User: The target is a DUF5655 domain-containing protein: MDINSFLNELLHELSQLDFIDRVDFHLEIITIKGRVFLKKELYFLEIYYNEQTGTTAFALIENRKRIWGIDYDNVKEWHEHPIENPEIHKAITNKSISEVLKELQKIYDSL

The starting design is a 74-residue minibinder: QEFRFGDLTEEELVRRLAERTGLPEEEVRRYLERFRNTSAMEAVREVFRRDPSRAGEEQVLTWLVALIRIERKR

Structure prediction before any mutation:
């Protein structure tokens, strides 16, 4: 998936949620880095995407600390850093942007 | 930093965004002013810079609609 397609899908999905405060994105040639600030001010979702490798990272940050995440790379494939123990890598199946954001909604509702 | 994307002048951009969002043009102009110097807006400009075609203009409109909808829900 190229960067423009990734951002298009991401912004579409974010625009449907009711707990997003604002978004910041920085584009490089083949990468995106972004922060999605949530209405609960302690929290933002940090996003990384590399269109060449497919490397993808979603990290929920509470006051400088990742408390949950979902990642993909070519070596480990899909993994979660569960909110119960964010230090571990739990193998998971492939996740769409929509599926990641649905999980974020569930976590956000319990914060 | 101006709001021009190929054939989309600021006036045409505002008109099309108003059509897509259902908002008055004056309200669209207020959202665009809020976005003018944001990193999100710089990303929109970069997307167009990479594809300055009619498809690129369409993508700018799609992204700005999404940004307006996010801002409205704040």

Where do they meet?

Model: The target offers a helix carrying N4, N8, L11 and S15, a strand from D21 to L27, and adjoining loops. The binder docks mainly through helices 3 and 4. All structures and binding outcomes here are computer predictions, not measurements.

User: Binder A43, in helix 3, grazes target F25 and L27. What is expected of A43I relative to the start?

Model: Binding is likely impaired. Isoleucine presses against target F25, H26 and L27, but binder S39 loses its hydrogen bond to the F25 backbone. The extra bulk may push the strand away.

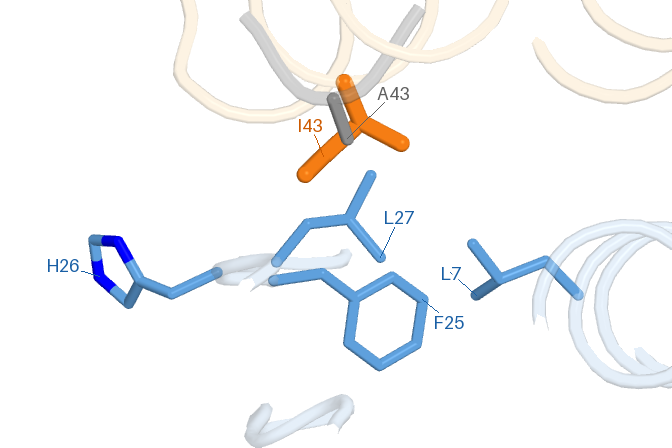
A43I beside target L7, F25, H26 and L27, with the old side chain gray, the new orange and target residues blue. Dashes in these pictures mark polar contacts in a single prediction; the text counts only contacts that most of the models share.

User: Binder loop residue N37 makes no lasting contact, and T62 in helix 4 brushes target N8. Does N37D/T62S weaken or strengthen binding?

Model: Neither; predicted binding is steady. Both positions remain peripheral, which probably explains the tolerance. The start stays the current lead.

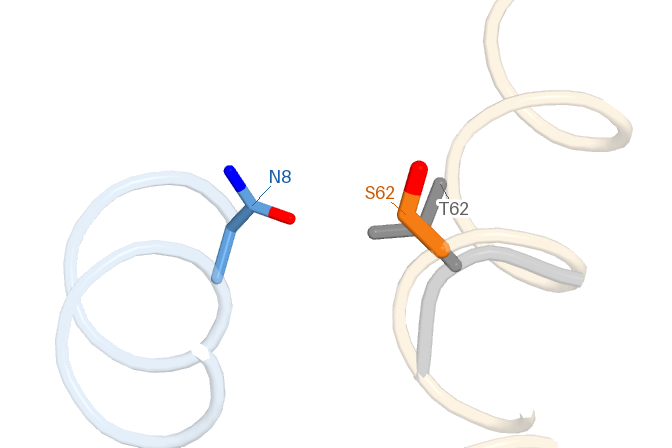
T62S beside target N8.

User: Binder F3, in a loop, has no stable target contact. Does F3L improve on the current lead?

Model: No, modelled binding is on a par, and the mutation is not kept. Leucine also stays clear of the target, though binder W63 loses contact with target L7.

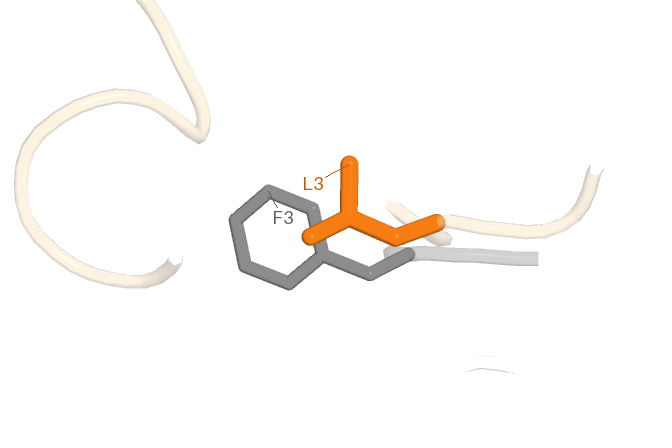
F3L, with no target residue close enough to draw.

User: Binder E46 in helix 3 rests on target L27, while T62 skims target N8. What is the predicted consequence of E46K/T62E?

Model: Improvement. This mutant becomes the current lead. K46 keeps the packing and hydrogen-bonds to the target L27 backbone, while E62 still only skims N8. Binder A43 settles against target F25, and binder R50 trades some contacts at target E28 and I29 for I3 and N4. Lysine's ability to donate a hydrogen bond plausibly helps, but neither mutation is tested alone.

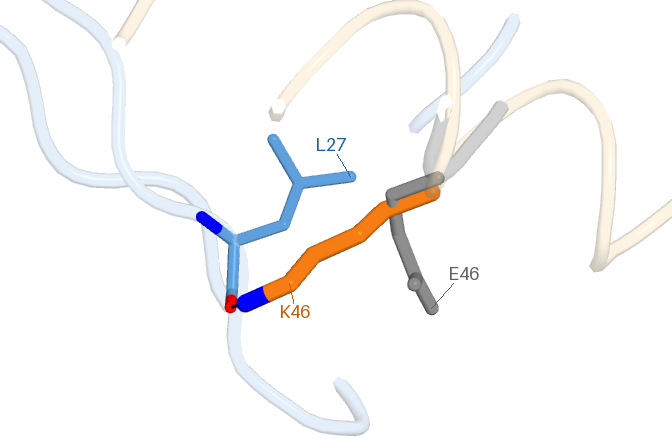
E46K beside target L27.

User: Binder loop residue D51 lightly touches target N4, and I70 in helix 4 nestles against target L14, S15 and I20. Is binding worse or better with D51P/I70T?

Model: Far worse, by prediction. P51 has no lasting contact, and T70 retains only target I20. Lost hydrophobic packing is a likely cause, though proline may also distort the loop.

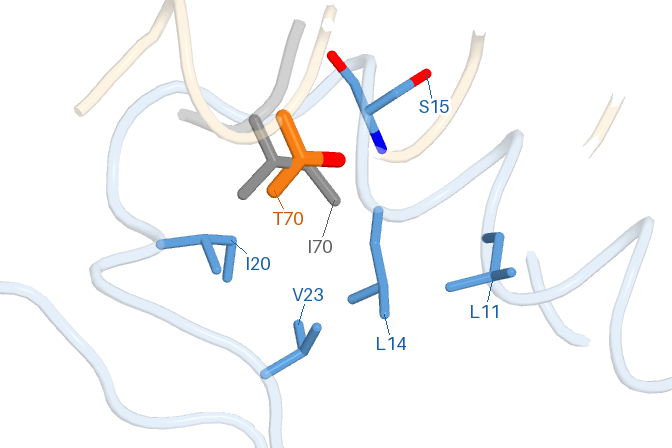
I70T among target L11, L14, S15, I20 and V23.

User: Binder R50 in helix 3 lies against target I3, hydrogen-bonds to N4 and the I29 backbone, and forms a salt bridge with E51. What is expected of R50N?

Model: Binding is likely impaired relative to the current lead. Asparagine holds none of those contacts, presumably because it is short and uncharged.

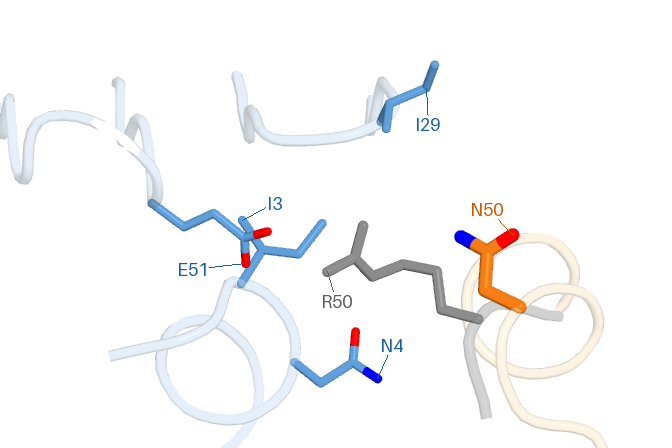
R50N with target I3, N4, I29 and E51.

User: Binder K73 in helix 4 hydrogen-bonds to the target S15 backbone, and its own backbone bonds to target K39. Does K73Y weaken or strengthen binding?

Model: It greatly weakens predicted binding. Tyrosine leans on target D18 but loses both bonds, and binder R74 loses its bond to the target D21 backbone. The ring seems to unsettle this polar end of the interface.

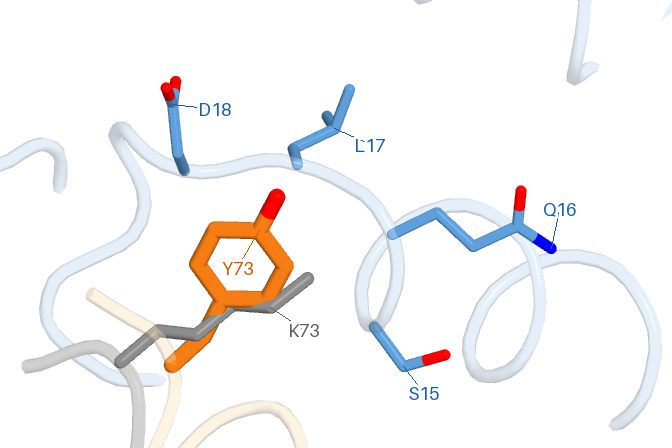
K73Y near target S15, Q16, L17 and D18.

User: Binder R50 links target I3, N4, I29 and E51. Does R50K improve on the current lead?

Model: No, computed binding declines. Lysine keeps only the bond to the target I29 backbone. Positive charge alone appears insufficient; arginine's broad guanidinium group can engage several partners at once.

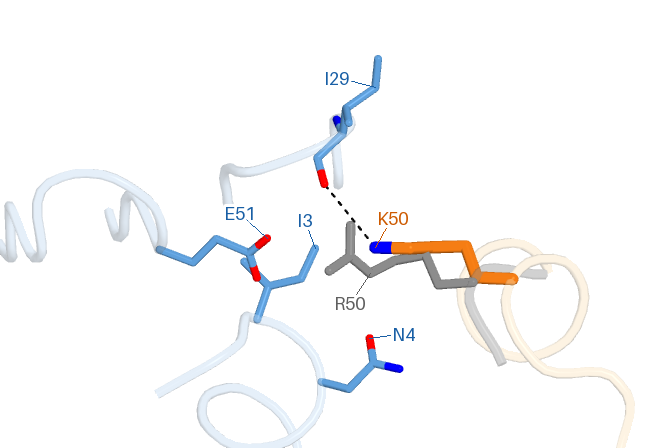
R50K with target I3, N4, I29 and E51.

User: Binder S39 in helix 3 hydrogen-bonds to target D24 and the F25 backbone. What is the predicted effect of S39D?

Model: Decline. Aspartate exchanges those bonds for packing and a hydrogen bond with target H26, and puts a negative charge beside target D24. Repulsion and the lost bonds probably outweigh the gain.

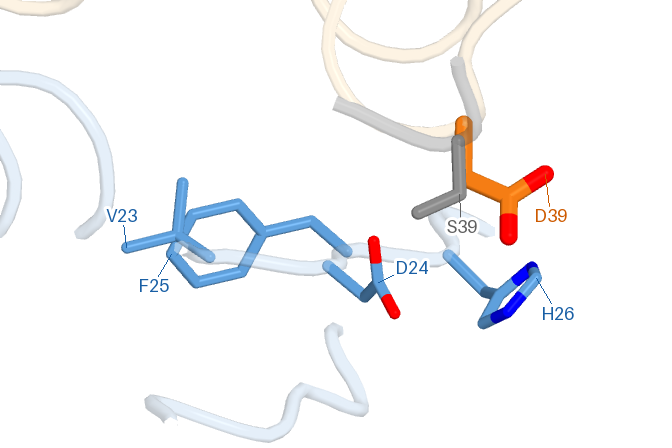
S39D beside target V23, D24, F25 and H26.

User: Binder A43 now sits against target F25. Is binding worse or better with A43S?

Model: Worse, in the prediction. Serine bonds to the backbone of target F25 and L27, but binder K46, R50 and I70 each give up an interaction. Since isoleucine also fares worse, this spot seems to suit something both small and nonpolar.

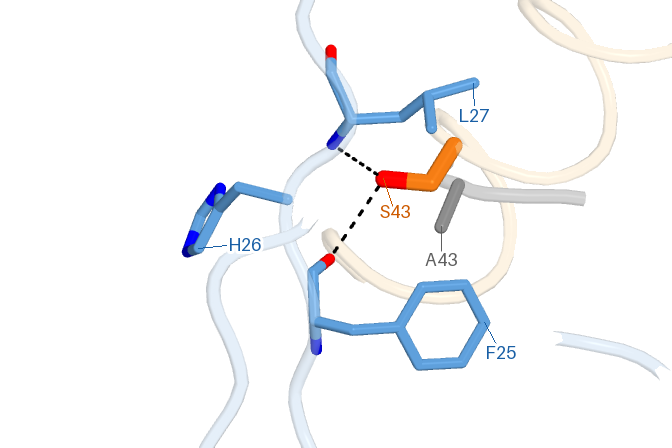
A43S beside target F25, H26 and L27.

User: Binder L67 in helix 4 grazes target L11 and V23. Its terminal R74 holds target D21 through packing, a salt bridge and a hydrogen bond. What is expected of L67D/R74Y?

Model: Binding is likely severely impaired. No reliable bound arrangement emerges, so new contacts cannot be read. A charge near hydrophobic residues and removal of the salt bridge could both contribute.

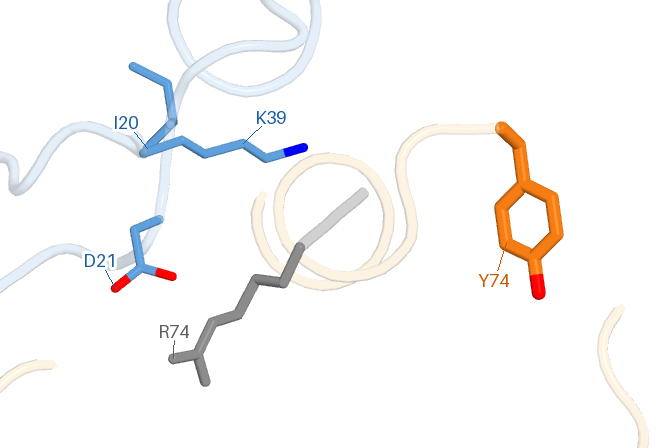
R74Y laid onto the earlier design's pose, near target I20, D21 and K39.

User: Does L67E alone, at that light contact with target L11 and V23, weaken or strengthen binding?

Model: It sharply weakens modelled binding. Glutamate still only grazes them, while binder W63 loses packing with target N8, and binder I70 with target I20. Leucine may support the surrounding hydrophobic patch, where an acid would be costly to bury.

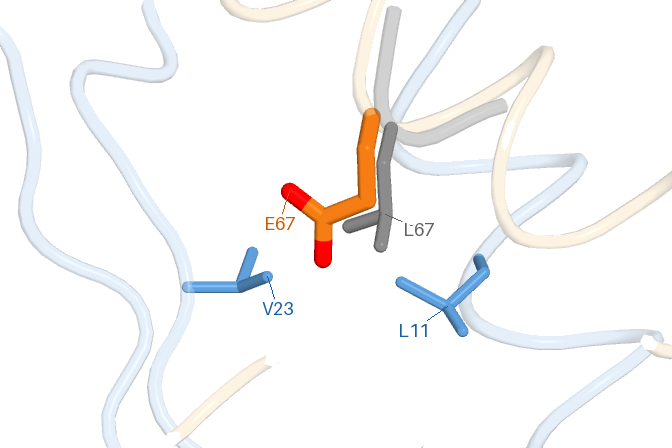
L67E near target L11 and V23.

User: Binder A66 in helix 4 rests on target L11. Does A66N improve on the current lead?

Model: No, predicted binding is level, so alanine stays. Asparagine keeps that contact and adds packing and a hydrogen bond with target S15, perhaps only repaying the cost of shedding water.

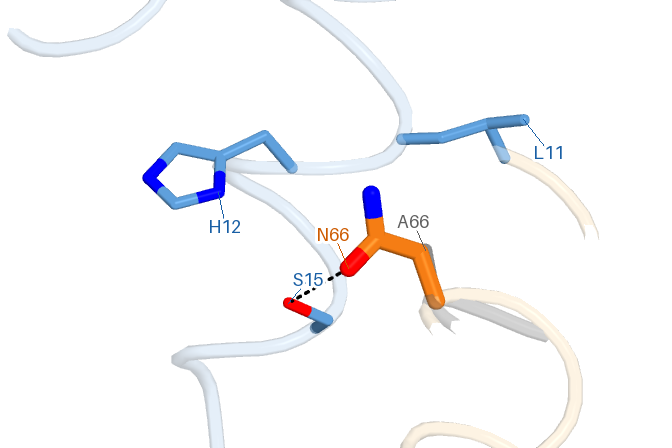
A66N beside target L11, H12 and S15.

User: Binder K73 bonds to target S15 and K39. What is the computed consequence of K73M?

Model: Decline. Methionine lies against target L17 and D18 and keeps the backbone bond to K39, but its side chain cannot donate a hydrogen bond to S15. As with tyrosine, packing seems a poor substitute for lysine's amine.

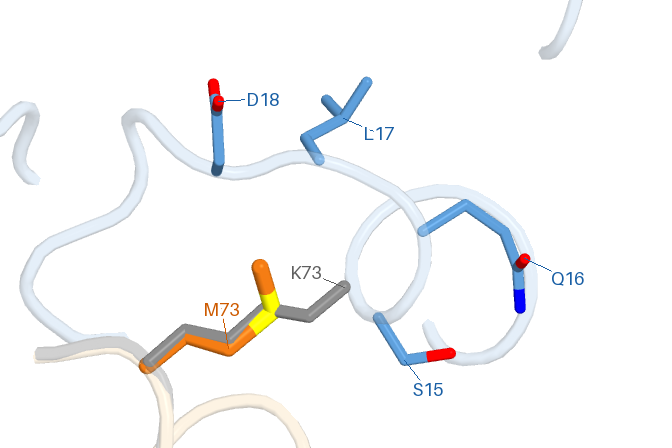
K73M near target S15, Q16, L17 and D18.

User: Binder W63 in helix 4 covers target N4, N8 and L11. Is binding worse or better with W63H?

Model: Better, by prediction, so W63H joins E46K/T62E in the current lead. Histidine sits against target L7, N8 and L11, while binder A43 eases off target F25. The smaller ring may fit the target helix more comfortably, though the contacts alone do not settle why.

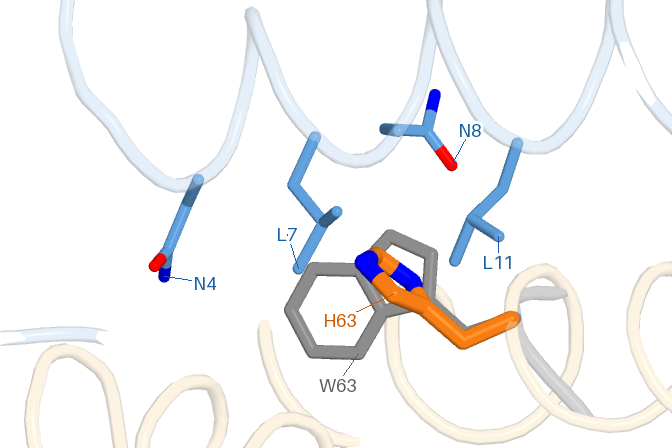
W63H against target N4, L7, N8 and L11.

User: Binder A40 in helix 3 just reaches target V23 and F25. What is expected of A40F?

Model: Binding is likely much impaired relative to the current lead. Phenylalanine contacts target L11, V23 and F25, but hydrogen bonds vanish between binder S39 and target F25, and binder Q59 and target N4. The ring probably wedges the surfaces apart.

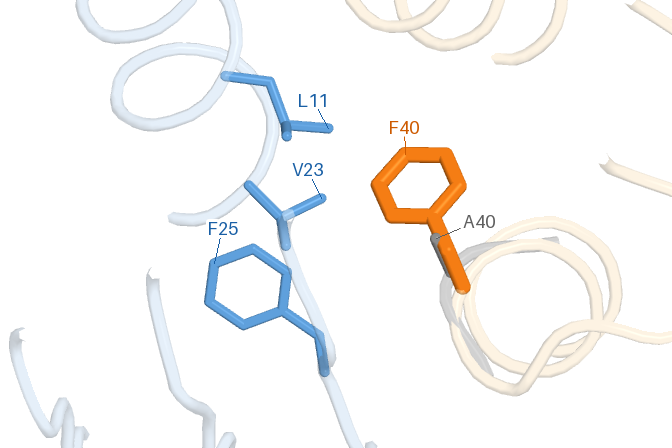
A40F among target L11, V23 and F25.

User: Binder R50 engages target I3, N4, I29 and E51, while binder K73 now bonds to target S15, L17 and K39. Does R50W/K73L weaken or strengthen binding?

Model: It greatly weakens expected binding. Tryptophan spreads over target I3, L27, E28 and I29 without arginine's hydrogen bonds or salt bridge, and leucine keeps only the backbone bond to target K39. Both polar losses probably matter, given the single mutants at these positions.

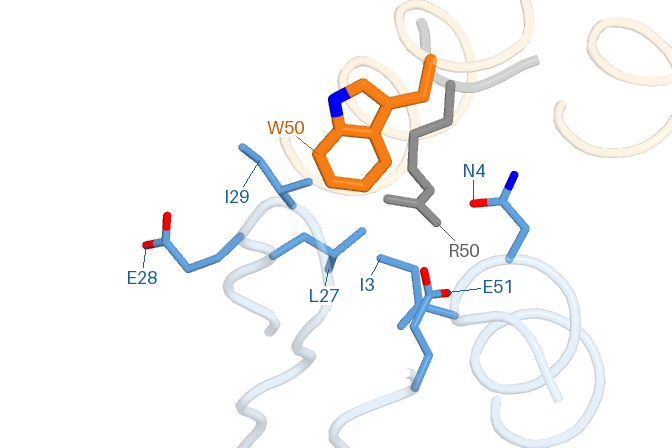
R50W with target I3, N4, L27, E28, I29 and E51.

User: Which design comes out best?

Model: The E46K/T62E/W63H mutant, predicted to bind far better than the start: QEFRFGDLTEEELVRRLAERTGLPEEEVRRYLERFRNTSAMEAVRKVFRRDPSRAGEEQVLEHLVALIRIERKR

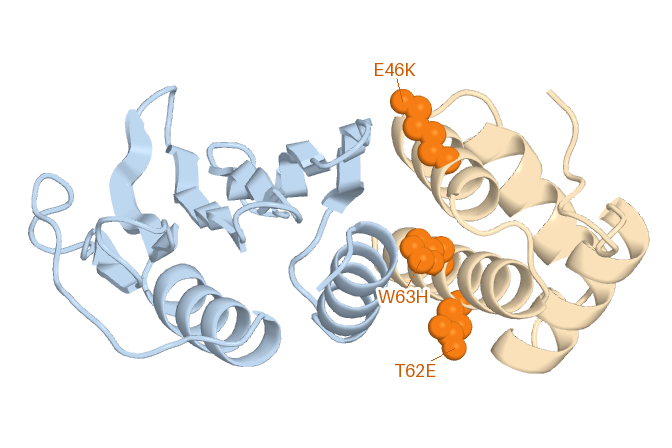
The final complex, with the target pale blue, the binder pale orange and side chains that differ from the start as orange spheres.

User: What does this target want from a binder?

Model: The predictions favor a snug, largely hydrophobic center ringed by polar contacts, many to the target's backbone. In binder helix 4, they favor histidine at 63 against target L7, N8 and L11, leucine at 67, and probably isoleucine at 70 against target L14 and I20. Position 66 accepts alanine or asparagine. Binder Q59 and E62 hydrogen-bond to target N4 and N8 in the final model.

In helix 3, they favor neutral serine at 39 for target D24 and F25, small alanines at 40 and 43, and arginine at 50 for target N4, I29 and E51. Lysine at 46, introduced together with E62, reaches the target L27 backbone. At the binder's end, K73 donates hydrogen bonds to target S15 and L17, and R74 pairs with target D21, though its contribution is never isolated.

They disfavor bulk at binder positions 40 and 43, acids at 39 and 67, and hydrophobic replacements for R50 or K73. A new contact tends not to help predicted binding when it costs established hydrogen bonds.